The target was a methylated-DNA-[protein]-cysteine S-methyltransferase DNA binding domain-containing protein from Actinomycetes, and the starting design was a 63-residue minibinder.

Target sequence: MPEYAERVLGVAELIPSGRVMTYGDVAEWLAGEEPPSGEDPPGTGGRRTVGGPRQVGRVMALYGGAVPWWRVVRADGQFLPGSELRAMAHYREEGTPLREAARSAEGHVPRLDMRRARWDGSDPGAGG

Starting sequence: RERYRERFDKMKEMAKEYPDITVFMKDGSFYINAPNHPGVEFDPDDIDEALEIAKELFERLKQ

In silico complex, binder last:
Amino acid sequence: MPEYAERVLGVAELIPSGRVMTYGDVAEWLAGEEPPSGEDPPGTGGRRTVGGPRQVGRVMALYGGAVPWWRVVRADGQFLPGSELRAMAHYREEGTPLREAARSAEGHVPRLDMRRARWDGSDPGAGG
Amino acid sequence: RERYRERFDKMKEMAKEYPDITVFMKDGSFYINAPNHPGVEFDPDDIDEALEIAKELFERLKQ
Repeated sequence: MPEYAERVLGVAELIPSGRVMTYGDVAEWLAGEEPPSGEDPPGTGGRRTVGGPRQVGRVMALYGGAVPWWRVVRADGQFLPGSELRAMAHYREEGTPLREAARSAEGHVPRLDMRRARWDGSDPGAGG
Repeated sequence: RERYRERFDKMKEMAKEYPDITVFMKDGSFYINAPNHPGVEFDPDDIDEALEIAKELFERLKQ
């Protein structure tokens, strides 16, 4: 498994039950792990290129089956077409905040309540 | 680009060997879904990358 993919999956495993991150949040997390300064220590090779939210999504599609993939989501809180029922089952089990579909014409699939569900990147055990 | 339909059709043909994999378009985006994997969305401008990812996914699921 590519090293970048391991990093993405590692972030997904950090997300607490009942919380989510967007693909962009994961990408930002990984970018924060890189030293951004021009002060590179001698003996450390070149920097790894960090990916964006699209690259995170590719990793989740290819390798995400063994991690809580439903916790990495779209920024608008909509479920990814084709996996809505599988994701919904997990959200209901974990108590992940959902918003009811305000418009019944949308096929009755709720959205994530991103204000409540979105994890801000605090360590779950650090007391926020 | 103007040939993304050809690429999409190729992905659909590849998916026929793996009946659990779903490839479809919805609302101008491309989607690939597989068992025990989250779906993935591609913009139309990403169709060549989508094909590369689909090939890799099919290879991984052969095992």

All structures and binding effects were computed, not measured.

The binder's second helix lay along target R58, L62 and Y63, with D46 and E49 forming salt bridges to R58. Its strands placed F24, K26 and Y31 against target P81, V40 against A61, and E41 beside R74. In a binder loop, H37 hydrogen-bonded through its backbone to target R86, while P38 rested on M60, G64 and W69. All swaps below were in the binder.

## Variant 1

With F24->P/H37->L/P38->V/E56->L, predicted binding came out weaker than for the starting design. No reliable pose emerged. The swaps removed the rings that had met target P81 and W69, and proline, lacking a backbone NH, may have disturbed the first strand.

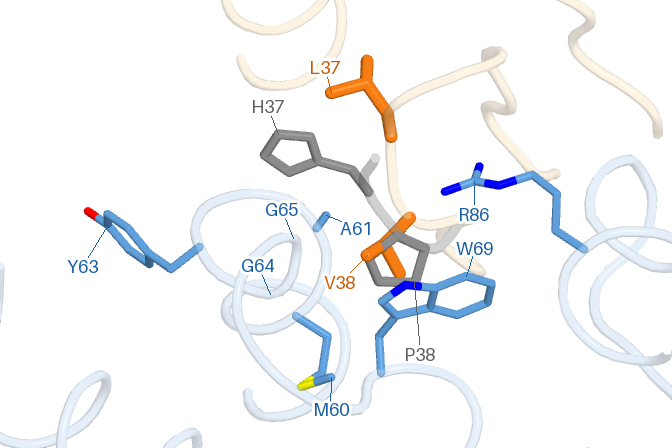
P38->V and H37->L near target M60, W69 and R86, with old side chains gray, new ones orange and target residues blue. Dashes in these pictures mark polar contacts in a single prediction; the text goes by what most predictions agree on, which may be fewer bonds.

## Variant 2

E17->G/V40->I/R60->V was classed as reducing predicted affinity. Its placement was uncertain. Binder R60 had hydrogen-bonded to the backbone of target L62, which valine's side chain cannot do. E17 had no stable target contact, but glycine there may have loosened the first helix.

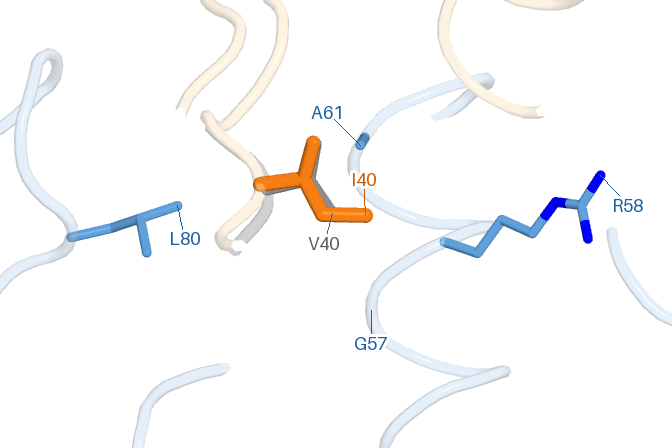
V40->I beside target R58 and A61.

## Variant 3

In silico, the affinity of F24->V/F42->P/E56->K/R60->M declined relative to the starting design. The complex could not be modelled reliably. Both phenylalanines had touched the target, at P81 and R58, and proline in the third strand may have disrupted the sheet.

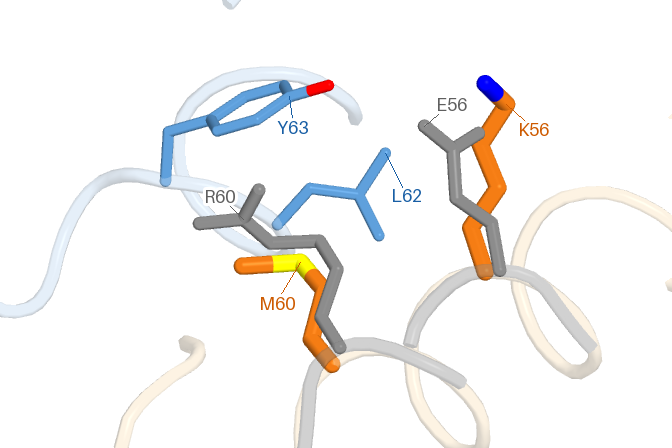
E56->K and R60->M near target L62 and Y63, with the variant laid onto the earlier pose.

## Variant 4

F24->G/V40->I/E41->K/R60->Q probably impaired binding, according to the prediction. No dependable pose was found. Glycine left no side chain to cover target P81, and lysine put a positive charge where E41 had paired with target R74. Either could have contributed.

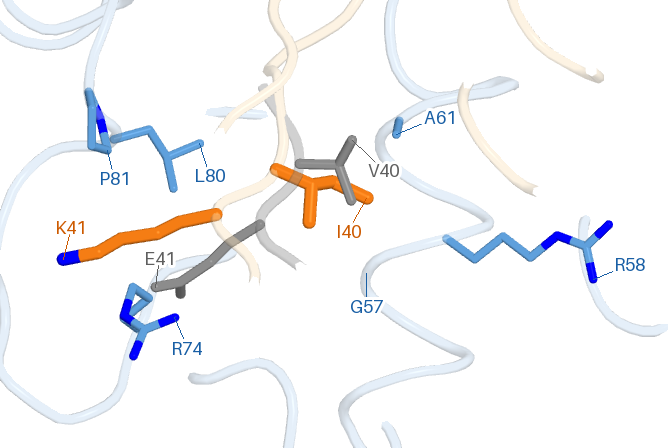
V40->I and E41->K near target A61 and R74.

## Variant 5

Once N36->G/V40->I/E49->D/I53->F was introduced, the binder was predicted to hold the target more tightly. I40 reached target R58 as well as A61, and F53 added A61 to the R58 and L62 contacts of the isoleucine it replaced. G36 stayed peripheral, the shorter D49 only grazed R58, and binder D46 lost its bridge to that arginine. Broader nonpolar contact may have outweighed the lost charge pairs. This became the working design.

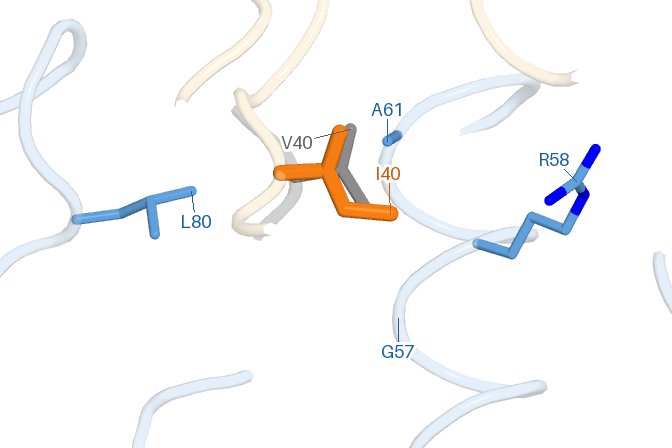
V40->I beside target G57, R58 and A61.

## Variant 6

With A54->V/E56->Q/R60->V, modelled binding came out stronger than for the working design. The contacts did not explain the gain: Q56 still met target L62, V60 still met L62 and Y63, and V54 stayed off the interface. Uncharged side chains may have suited this nonpolar patch. All three swaps were carried forward.

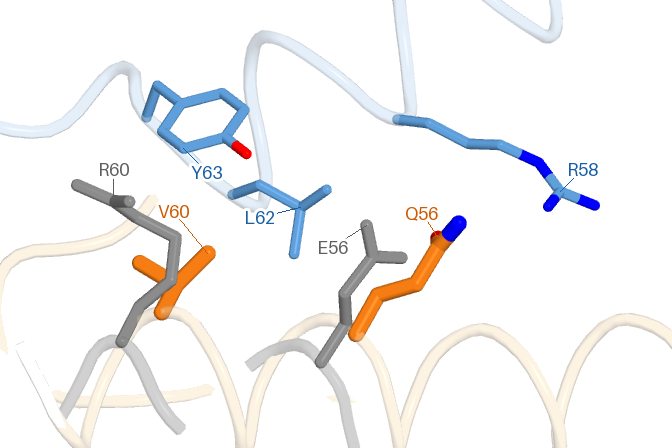
R60->V and E56->Q beside target L62 and Y63.

## Variant 7

Y31->F/P38->Q/F42->Y/V60->L was classed as sharply reducing predicted affinity. It yielded no trustworthy pose. Binder P38 had nestled against target M60, A61, G64 and W69, so a flexible, polar glutamine may have cost both fit and loop rigidity, although no swap was isolated.

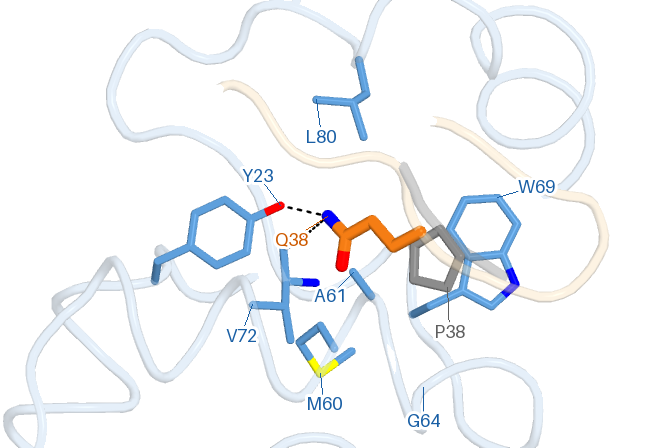
P38->Q near target M60, A61 and W69.

## Variant 8

In silico, the affinity of R1->S/N33->L/G39->S/F58->Y improved greatly over the working design. Binder G39 had only brushed the target, whereas S39 hydrogen-bonded to the backbone of target P81 and, through its own backbone, to S83. L33 kept the contact with target G82, and S1 and Y58 made no lasting contact.

Binder H37 also gained contacts with target Y63 and G65, while D46 lost its bridge to R54. A better-anchored loop was a plausible cause of the gain. The four swaps entered the working design together.

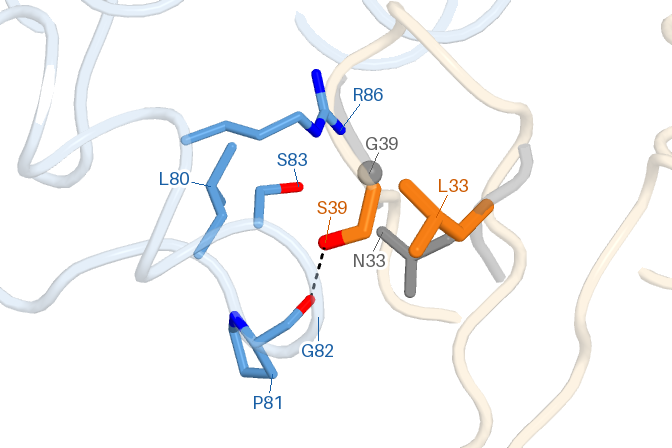
N33->L and G39->S beside target P81, G82 and S83.

## Variant 9

F24->I/A34->R/F42->T was predicted to impair binding severely. I24 lost target P81 and scarcely reached G82, and T42 fell out of contact. R34 gained a hydrogen bond to the backbone of target L62, but binder H37 lost its bonds to the A61 and L62 backbones and shifted toward G64 and G65. The new bonds apparently did not make up for these losses.

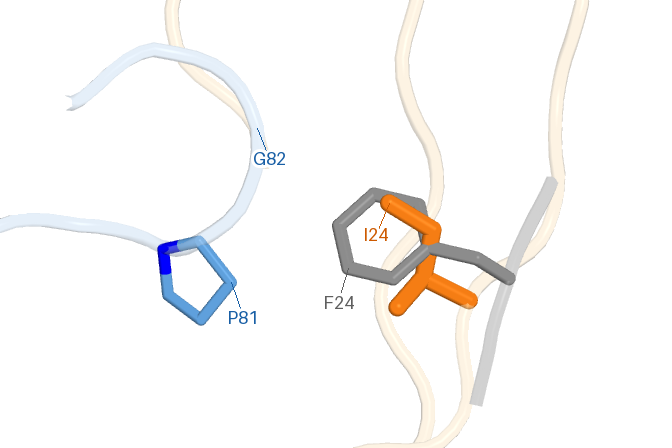
F24->I beside target P81 and G82.

## Variant 10

Once K26->R/I40->F/F53->Y/Q56->T was introduced, the binder was expected to hold the target more loosely. R26 added a salt bridge to target E84, F40 spread onto R54 and G57, and T56 stayed on L62. However, Y53 lost target A61, binder H37 lost Y63, and V60 lost L62. The bulkier F40 may have displaced its neighbours.

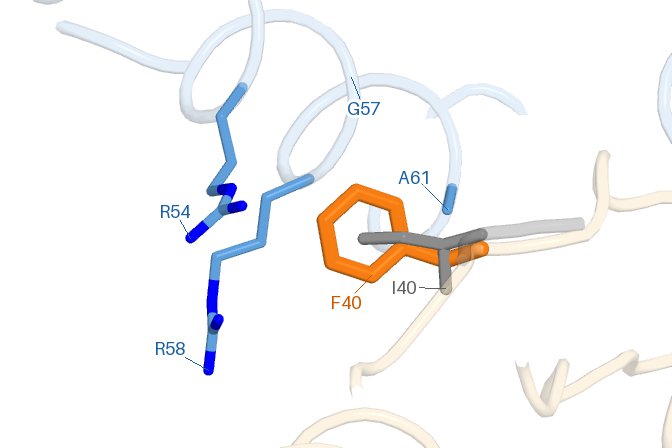
I40->F beside target R54, G57, R58 and A61.

## Variant 11

With F24->E/P38->Q/F53->H/L57->F, predicted binding came out far weaker than for the working design. Q38 hydrogen-bonded to target Y23 and the backbones of W69 and V72, but gave up proline's contacts with M60 and A61. E24 left the target, H53 lost A61 as F57 picked it up, and binder H37 lost Y63 and G65. Polar groups seemed poor substitutes for nonpolar rings here.

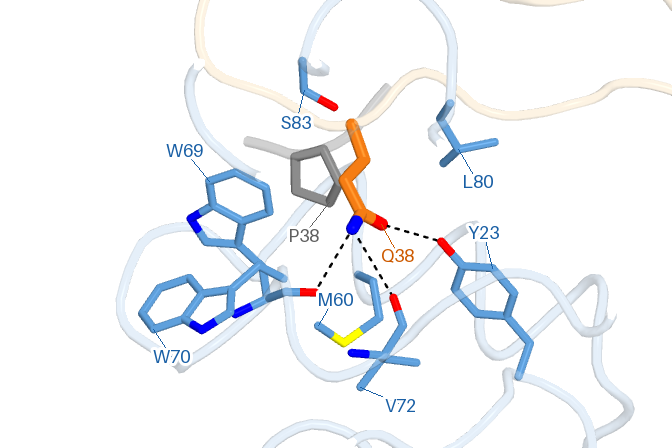
P38->Q near target Y23, W69 and V72.

## Variant 12

K26->L/L33->T/H37->L/Q56->Y was classed as strongly lowering predicted affinity. Its pose was unresolved. Leucine cannot make the side-chain hydrogen bonds that histidine offered the backbone of target A61 and L62, a possible cause, though the contacts with P81 and G82 were also at stake.

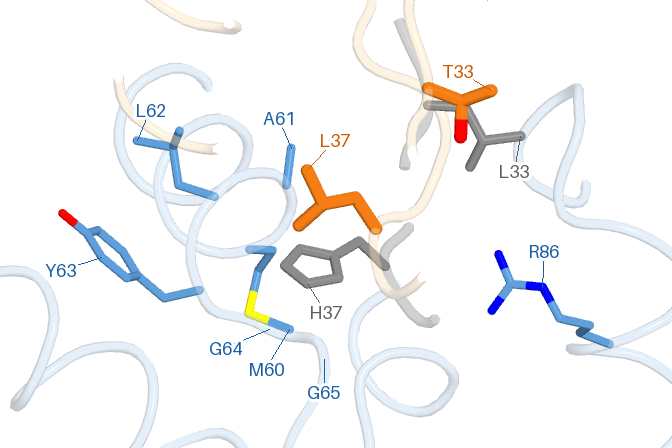
H37->L and L33->T near target A61, L62 and R86, with the variant laid onto the earlier pose.

## Variant 13

In silico, the affinity of Y31->K/G36->S/F42->A/L57->Q fell far below that of the working design. No credible placement resulted. Binder Y31 and L57 had covered target P81 and L62, nonpolar surfaces that lysine and glutamine presumably suited less well.

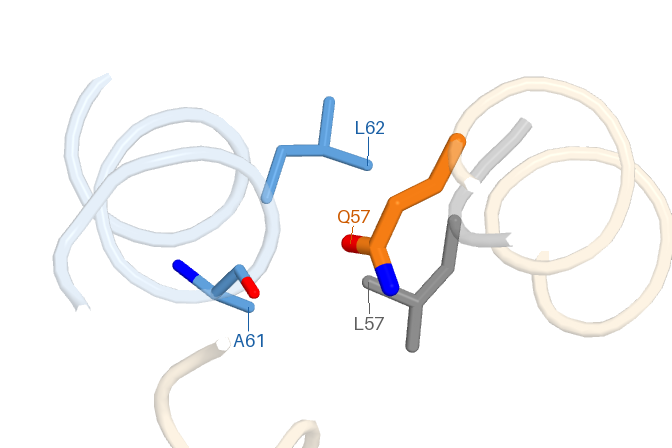
L57->Q near target A61 and L62, with the variant laid onto the earlier pose.

## Variant 14

K26->L/Y31->N/P38->R/L57->A probably weakened binding greatly, by the model's estimate. The pose was again uncertain. Asparagine and alanine offered less surface to target P81 and L62, and arginine brought a long, charged chain to proline's site by M60 and W69.

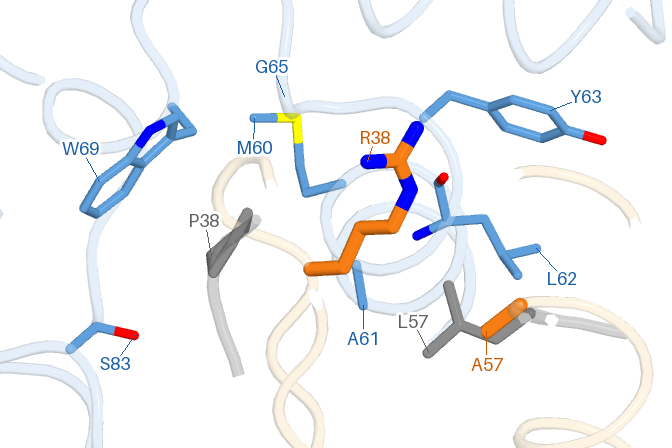
P38->R and L57->A near target M60, L62 and W69, with the variant laid onto the earlier pose.

## Variant 15

Once F24->L/D49->E/F53->W/Q56->L was introduced, the binder was predicted to bind far more loosely. The contacts explained little of this. L24 lost target G82, but W53 and L56 kept their predecessors' partners. E49 bridged to target R54 as well as R58, and binder Y31 gained a hydrogen bond to R74.

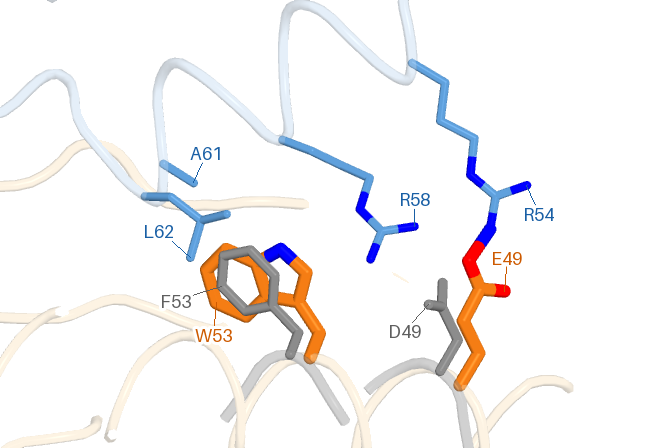
F53->W and D49->E near target R54, R58, A61 and L62.

## Variant 16

With Y31->F/I40->T/F42->Y, predicted binding came out about equal to that of the working design, which was kept. F31 still met target P81, and T40 still met A61. T40, Y42 and the backbone of binder E41 hydrogen-bonded to target R58, perhaps offsetting the loss of D49's salt bridge. Since variant 7 shared Y31->F and F42->Y, its decline more likely involved P38->Q or V60->L.

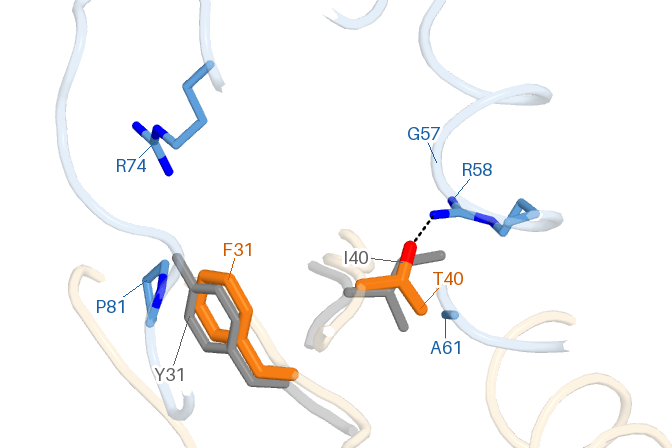
I40->T and Y31->F near target R58, A61 and P81.

## The design and its target

The best design was variant 8, which accumulated the swaps of variants 5, 6 and 8. It had a confidently modelled interface and far stronger predicted binding than the start.

Final sequence: SERYRERFDKMKEMAKEYPDITVFMKDGSFYILAPGHPSIEFDPDDIDDALEFVKQLYEVLKQ

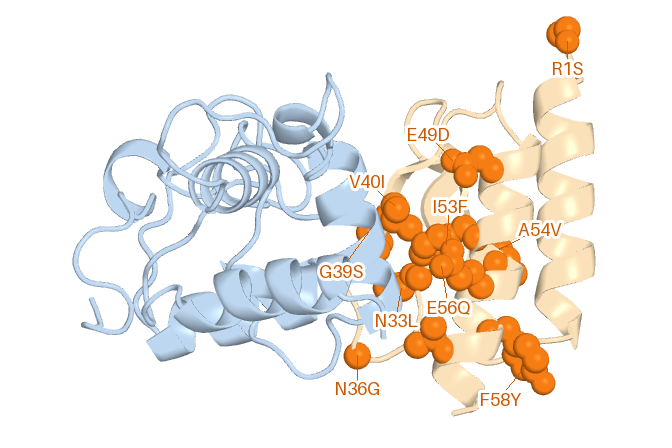
The whole final complex, with the target pale blue, the binder pale orange and side chains differing from the start as orange spheres.

The predictions favored three features, each inferred from grouped swaps. The first was largely nonpolar coverage of target R58, A61, L62 and Y63 by binder I40, F53, L57 and V60, with uncharged Q56 alongside. Target R58 accepted either a salt bridge from D49 or hydrogen bonds from hydroxyls at binder positions 40 and 42.

The second was a closely fitted binder loop. H37 bonded to the backbone of target A61 and L62, P38 sat against M60 and W69, and the small, polar S39 bonded to P81 and S83. The third was coverage of target P81 and G82 by binder F24, K26, L33 and an aromatic ring at position 31, either tyrosine or phenylalanine.

The predictions argued against replacing binder F24, H37, P38, F53 or L57, since every variant that did so fared worse, and against proline or glycine in the strands. Extra salt bridges or hydrogen bonds were not favored when they came at the expense of these contacts.